Designing a minibinder for a Methylobacterium immunity protein

This site asks a binder to satisfy several kinds of chemistry at once: exposed backbone that needs hydrogen-bond partners, aromatic and aliphatic side chains, a cluster of aspartates and an arginine. Much of it lies in loops. The target is the immunity protein of a contact-dependent growth inhibition system from Methylobacterium.

Target sequence: MNADWREFCGWFHQDADILGDSWDKIVAFVVSYRSRENALKIRDFLDDLLAKDLSDQELMDIWLESPADVYLRDKEAYRNFYTMIRDTADRHVQGLLPRSPLPKDV

Starting binder, 89 residues: MTIEEIVKIAIKKALELLPEEYREEFRKRALNNALVSITTDPETGEITIRVKLTFYDEDDRKKTFVANFVADPDDPDLKLKKASLEINV

All structures and binding changes here come from computation, not from lab measurements. In the starting model, the binder's first strand pairs with a target loop, through backbone hydrogen bonds from V36 to target Y71 and from I38 to target D69. Each mutant is made from the running best and compared with it. Residues belong to the binder unless marked as the target's.

1. L35K/R50K/K62E edits three strands. L35 lies against target W23 and V70, R50 forms a salt bridge with target D17, and K62 touches target D21. This variant of the binder is predicted to lose much of its affinity, and the starting design stays. The mutant cannot be placed reliably on the target, so its contacts are unknown. A charge in a hydrophobic spot at 35, or an acid beside an aspartate at 62, could be responsible, but the edits are not separated.

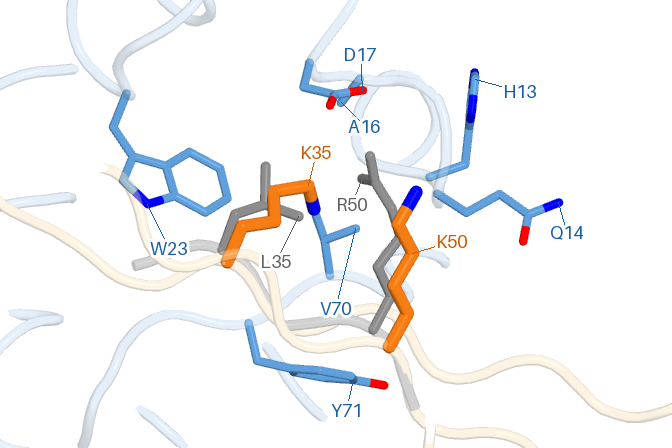
L35K and R50K, overlaid on the earlier pose near target Q14, D17, W23 and V70, with old side chains gray, new ones orange and target residues blue. These views use one predicted model apiece and draw its polar contacts as dashes; the description keeps to bonds found in a majority of the models.

2. R50Q puts a neutral amide in place of the second-strand arginine that pairs with target D17. Predicted affinity falls relative to the running best, and the edit is dropped. Q50 only grazes target Q14, so the lost salt bridge is the likely cost. Elsewhere, E4 gains contacts with target D74 and K75 but nears the like charge of target E76.

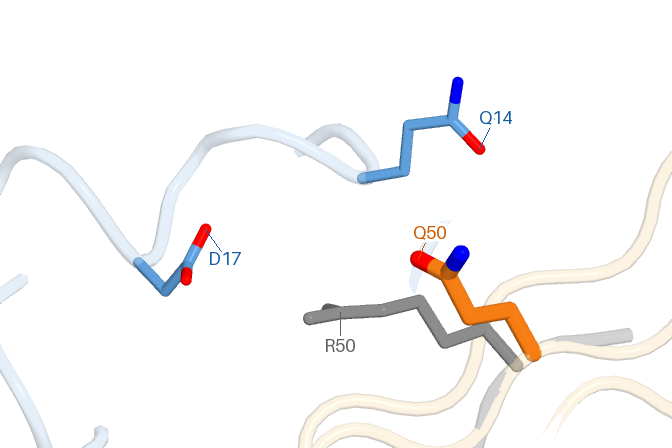
R50Q with target Q14 and D17.

3. L35M changes the first-strand leucine resting on target W23 and V70. Versus the running best, L35M is predicted to bind better, and it is carried forward. M35 contacts target S22, W23 and I26. Its unbranched, flexible chain probably fits this patch more easily while keeping it hydrophobic.

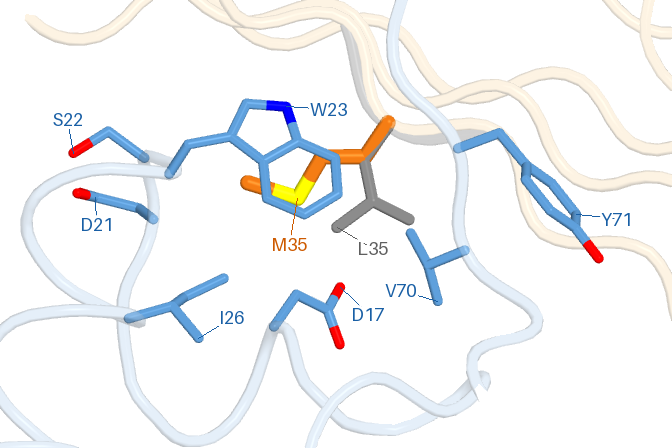
L35M with target S22, W23, I26 and V70.

4. A34W/V36F enlarges two residues that hydrogen-bond through their backbones, loop residue A34 to target W23 and strand residue V36 to target Y71. The variant loses a great deal of predicted affinity and is set aside. Both bonds survive, W34 meets target R73, and F36 lies along target Y71, L72 and R73. However, V7, N32 and N33 lose contacts with target Y71, R73 and S22, respectively, suggesting that the added bulk displaces its neighbours.

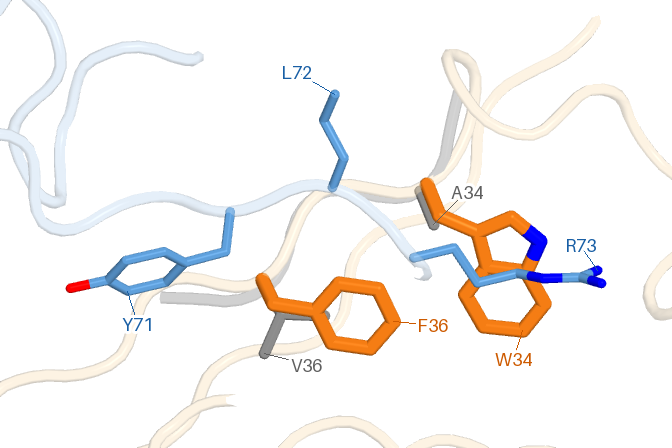
V36F and A34W with target Y71, L72 and R73.

5. V36Y alters only the valine whose backbone pairs with target Y71. Computed affinity falls steeply, so valine stays. Y36 keeps the pairing and touches the same residues as F36, while V7 again parts from target Y71, and N33 from target S22 and W23. An aromatic ring here seems sufficient to disturb the surrounding interface.

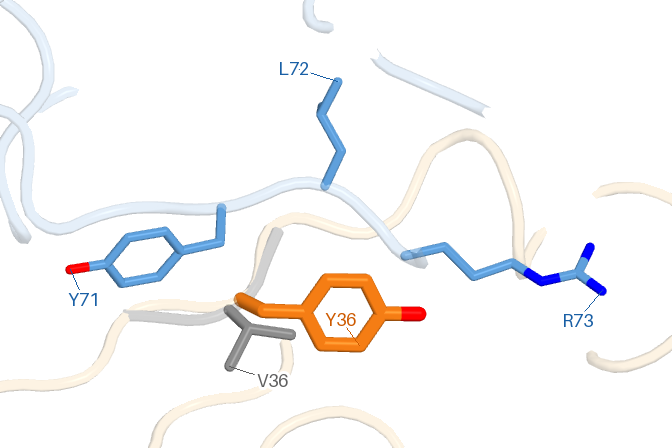
V36Y with target Y71, L72 and R73.

6. E4N shortens and neutralises a first-helix residue that leans on target M60. Versus the running best, it is expected to bind about equally well, and it is not adopted. N4 still touches target M60, a contact that apparently needs no charge. Elsewhere, R50 gains a hydrogen bond to the backbone of target Q14, and Y56 loses one to target K25.

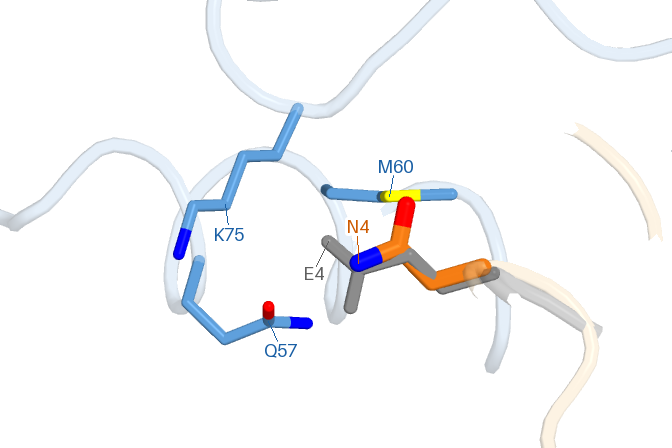
E4N with target Q57, M60 and K75.

7. E4D/L31I/Y56R changes E4 beside target M60, loop residue L31 against target R73, and second-strand Y56, which hydrogen-bonds to target D21 and K25. The variant is predicted to lose affinity heavily and is discarded. D4 still reaches target M60, but I31 scarcely reaches target R73, and M35 leaves target I26. R56 forms a salt bridge with target D21 while sitting close to target K25. That repulsion and the looser packing may both contribute.

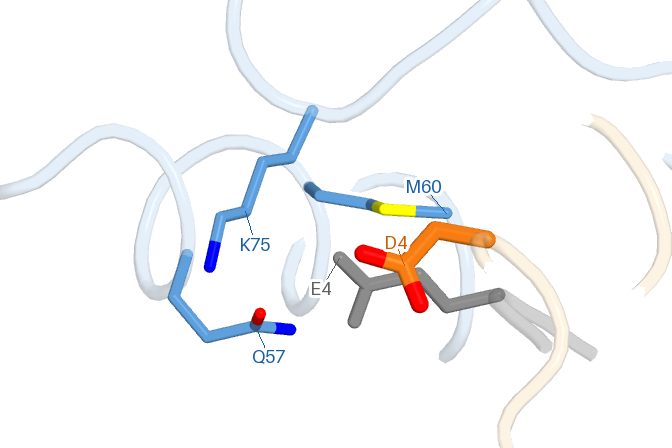
E4D with target Q57, M60 and K75.

8. V7E/L31A replaces two residues that touch target R73, with V7, on the first helix, also touching target Y71. Modelled affinity falls far below that of the running best, and neither edit is kept. No dependable bound arrangement emerges. Adding a charge at 7 and trimming 31 plausibly strips the hydrophobic cover from these target side chains, though each edit's share is unknown.

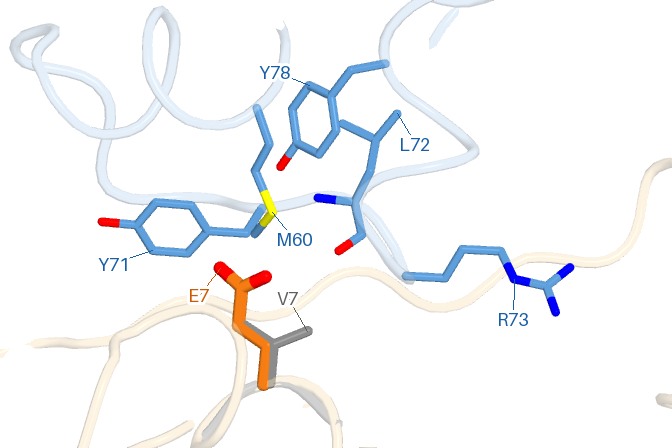
V7E, overlaid on the earlier pose near target M60, Y71 and R73.

9. N32D/T39V changes two hydrogen-bonding residues: N32, in the loop, bonds to target R73, and T39, on the first strand, to target Q14. The mutant is predicted to bind better and becomes the running best. D32 makes a salt bridge with target R73, V39 stays against target Q14 without the hydrogen bond, and R50 bonds to that glutamine's backbone. The new charge pair is a likely source of the gain, but neither edit is tested alone.

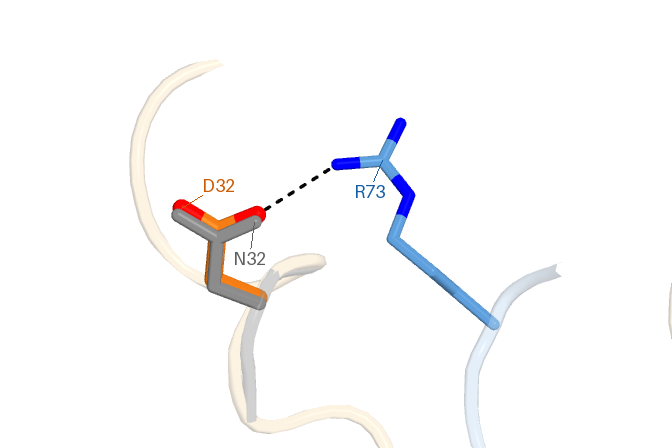
N32D with target R73.

10. I3F/N33Q enlarges first-helix I3, which sits on target L64 and Y71, and loop residue N33, which touches target S22 and hydrogen-bonds to the backbone of target D21 and W23. The variant loses much of its computed affinity and is dropped. F3 keeps the same partners, Q33 gives up the bond to target D21, and V7 separates from target Y71. Crowding by the ring or an overlong amide could explain the loss.

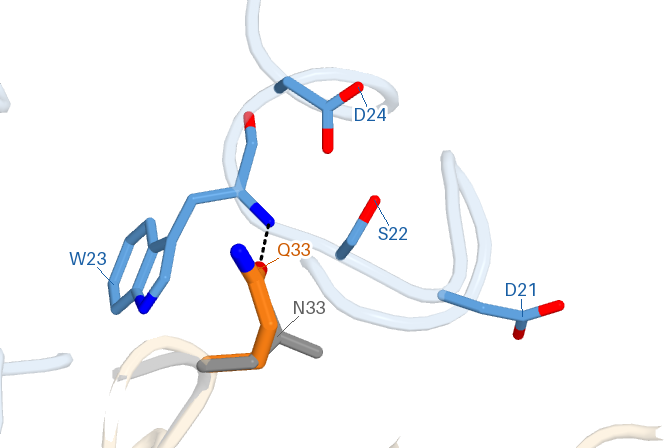
N33Q with target D21, S22, W23 and D24.

11. I3T puts a smaller, more polar residue at the contact with target L64 and Y71. Predicted affinity stays about level, and I3 is retained. T3 touches both residues, so a smaller branched side chain appears adequate here.

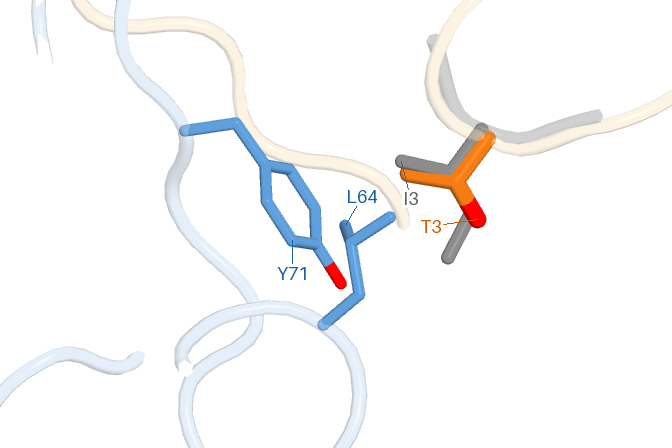
I3T with target L64 and Y71.

12. E4R/L31F/D32L alters E4 next to target M60 and two partners of target R73, the hydrophobic L31 and the salt-bridging D32. Versus the running best, it is predicted to bind far worse and is not kept. Its placement is too uncertain to read contacts from. Leucine cannot form the salt bridge, but the ring at 31 or the reversed charge at 4 may also matter.

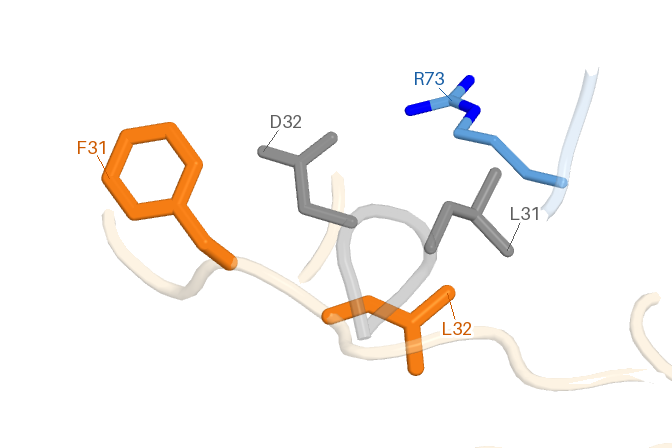
D32L and L31F, overlaid on the earlier pose near target R73.

13. N88H changes a loop residue near the binder's C terminus that has no consistent contact with the target. The variant roughly keeps its predicted affinity, and the running best stands. H88 finds no lasting partner either, which probably explains the indifference.

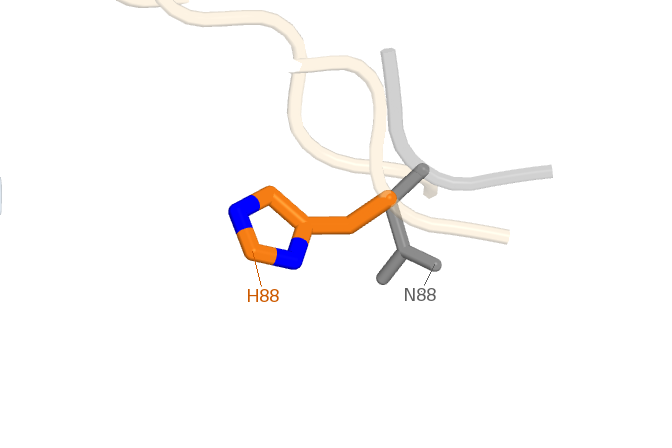
N88H, with no target residue close enough to draw.

14. Y22D/K28E places two acids on the second helix, where neither original residue steadily engages the target. Expected affinity stays about level, and the edits are left out. The new residues also stay clear of the interface, so the added negative charge is presumably too remote to matter.

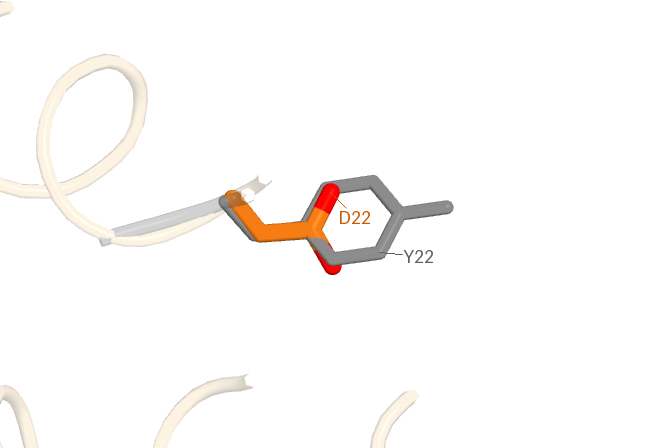
Y22D, with no target residue near enough to show.

15. S37G/R50K/D59N changes first-strand S37, which touches target Q14; R50, which bonds to that glutamine's backbone and pairs with target D17; and D59, a loop residue outside the interface. The mutant is predicted to bind better, and all three edits are carried forward. G37 only brushes target Q14, D69 and V70, and N59 has no steady partner. K50 forms salt bridges with both target D15 and D17, and E4 gains a hydrogen bond to target Q57. The extra charge pair or the room left by glycine may help. R50K also appears in mutant 1, which suggests that its companions there cause that loss.

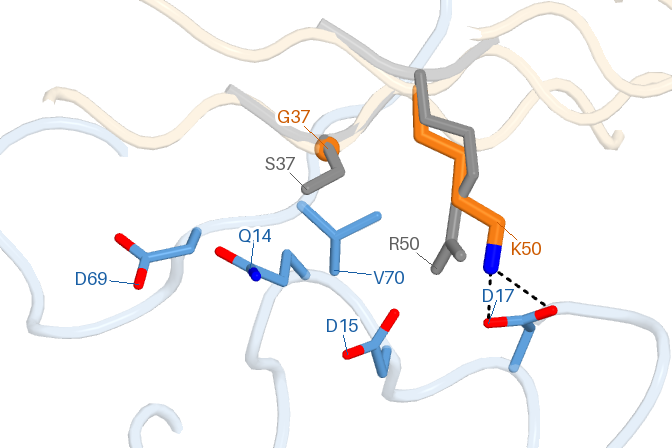
R50K and S37G with target Q14, D15, D17, D69 and V70.

16. E4R/G37Q reverses the charge of E4, which contacts target Q57 and M60, and adds a side chain where G37 skims target Q14, D69 and V70. The variant suffers a large predicted loss of affinity and is discarded. R4 touches the same residues but lacks the hydrogen bond to target Q57. Q37 presses against all of glycine's neighbours and hydrogen-bonds to target D69, yet V39 loses target Q14 and K50 loses target D15. Glutamine may wedge this region open, although E4R cannot be excluded as a cause.

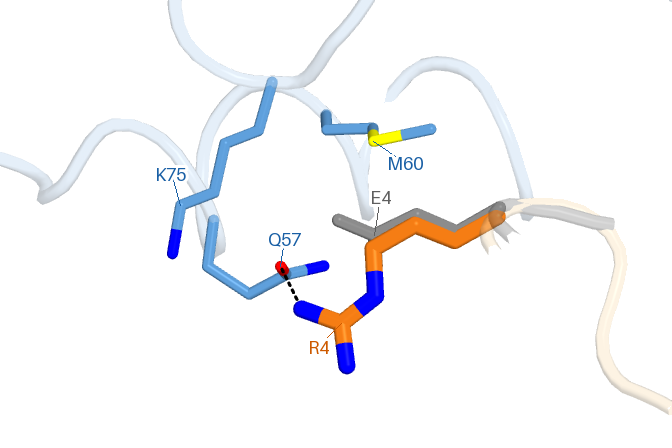
E4R with target Q57, M60 and K75.

The best design overall is mutant 15, which carries N32D/L35M/S37G/T39V/R50K/D59N. It is predicted to bind far better than the start, with a confidently modelled interface.

Final sequence: MTIEEIVKIAIKKALELLPEEYREEFRKRALDNAMVGIVTDPETGEITIKVKLTFYDENDRKKTFVANFVADPDDPDLKLKKASLEINV

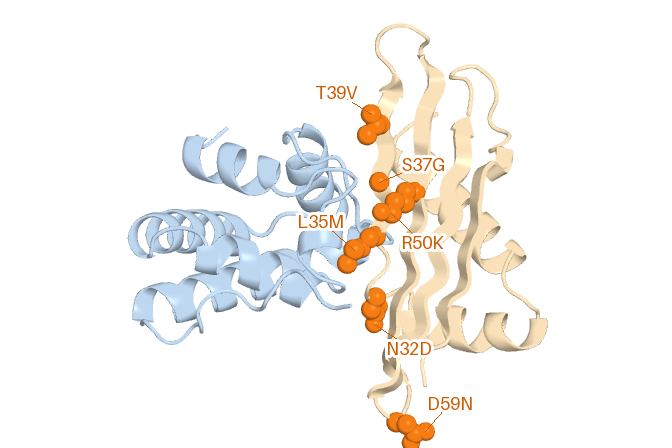
The whole final complex, with the target pale blue, the binder pale orange and side chains that differ from the start as orange spheres.

The predictions favor a binder whose strand pairs with the backbone of target Y71 and D69 through V36 and I38, with compact side chains at 36 and 37. Methionine suits position 35, against target W23 and I26, and is the only gain traced to a single edit. Aliphatic residues at 3, 7, 11 and 31 cover target L64, Y71 and R73, with threonine tolerated at 3.

Around this core, the favored design matches the target's charges: aspartate at 32 for target R73, and lysines at 50, 52 and 62 for the cluster of target D15, D17 and D21. N33 bonds to target backbone, and the neutral Y56 serves both target D21 and K25. Position 4 accepts glutamate or asparagine, and the edits at 22, 28 and 88 make little predicted difference. The clearest things to avoid are an aromatic ring at 36 and loss of the positive charge at 50. Charges at 7 or 35, arginine at 4 or 56, replacement of L31, leucine at 32 and larger residues at 3, 33, 34 or 37 are also suspect, though seen only in combination. Added contacts are a poor guide when they displace existing ones.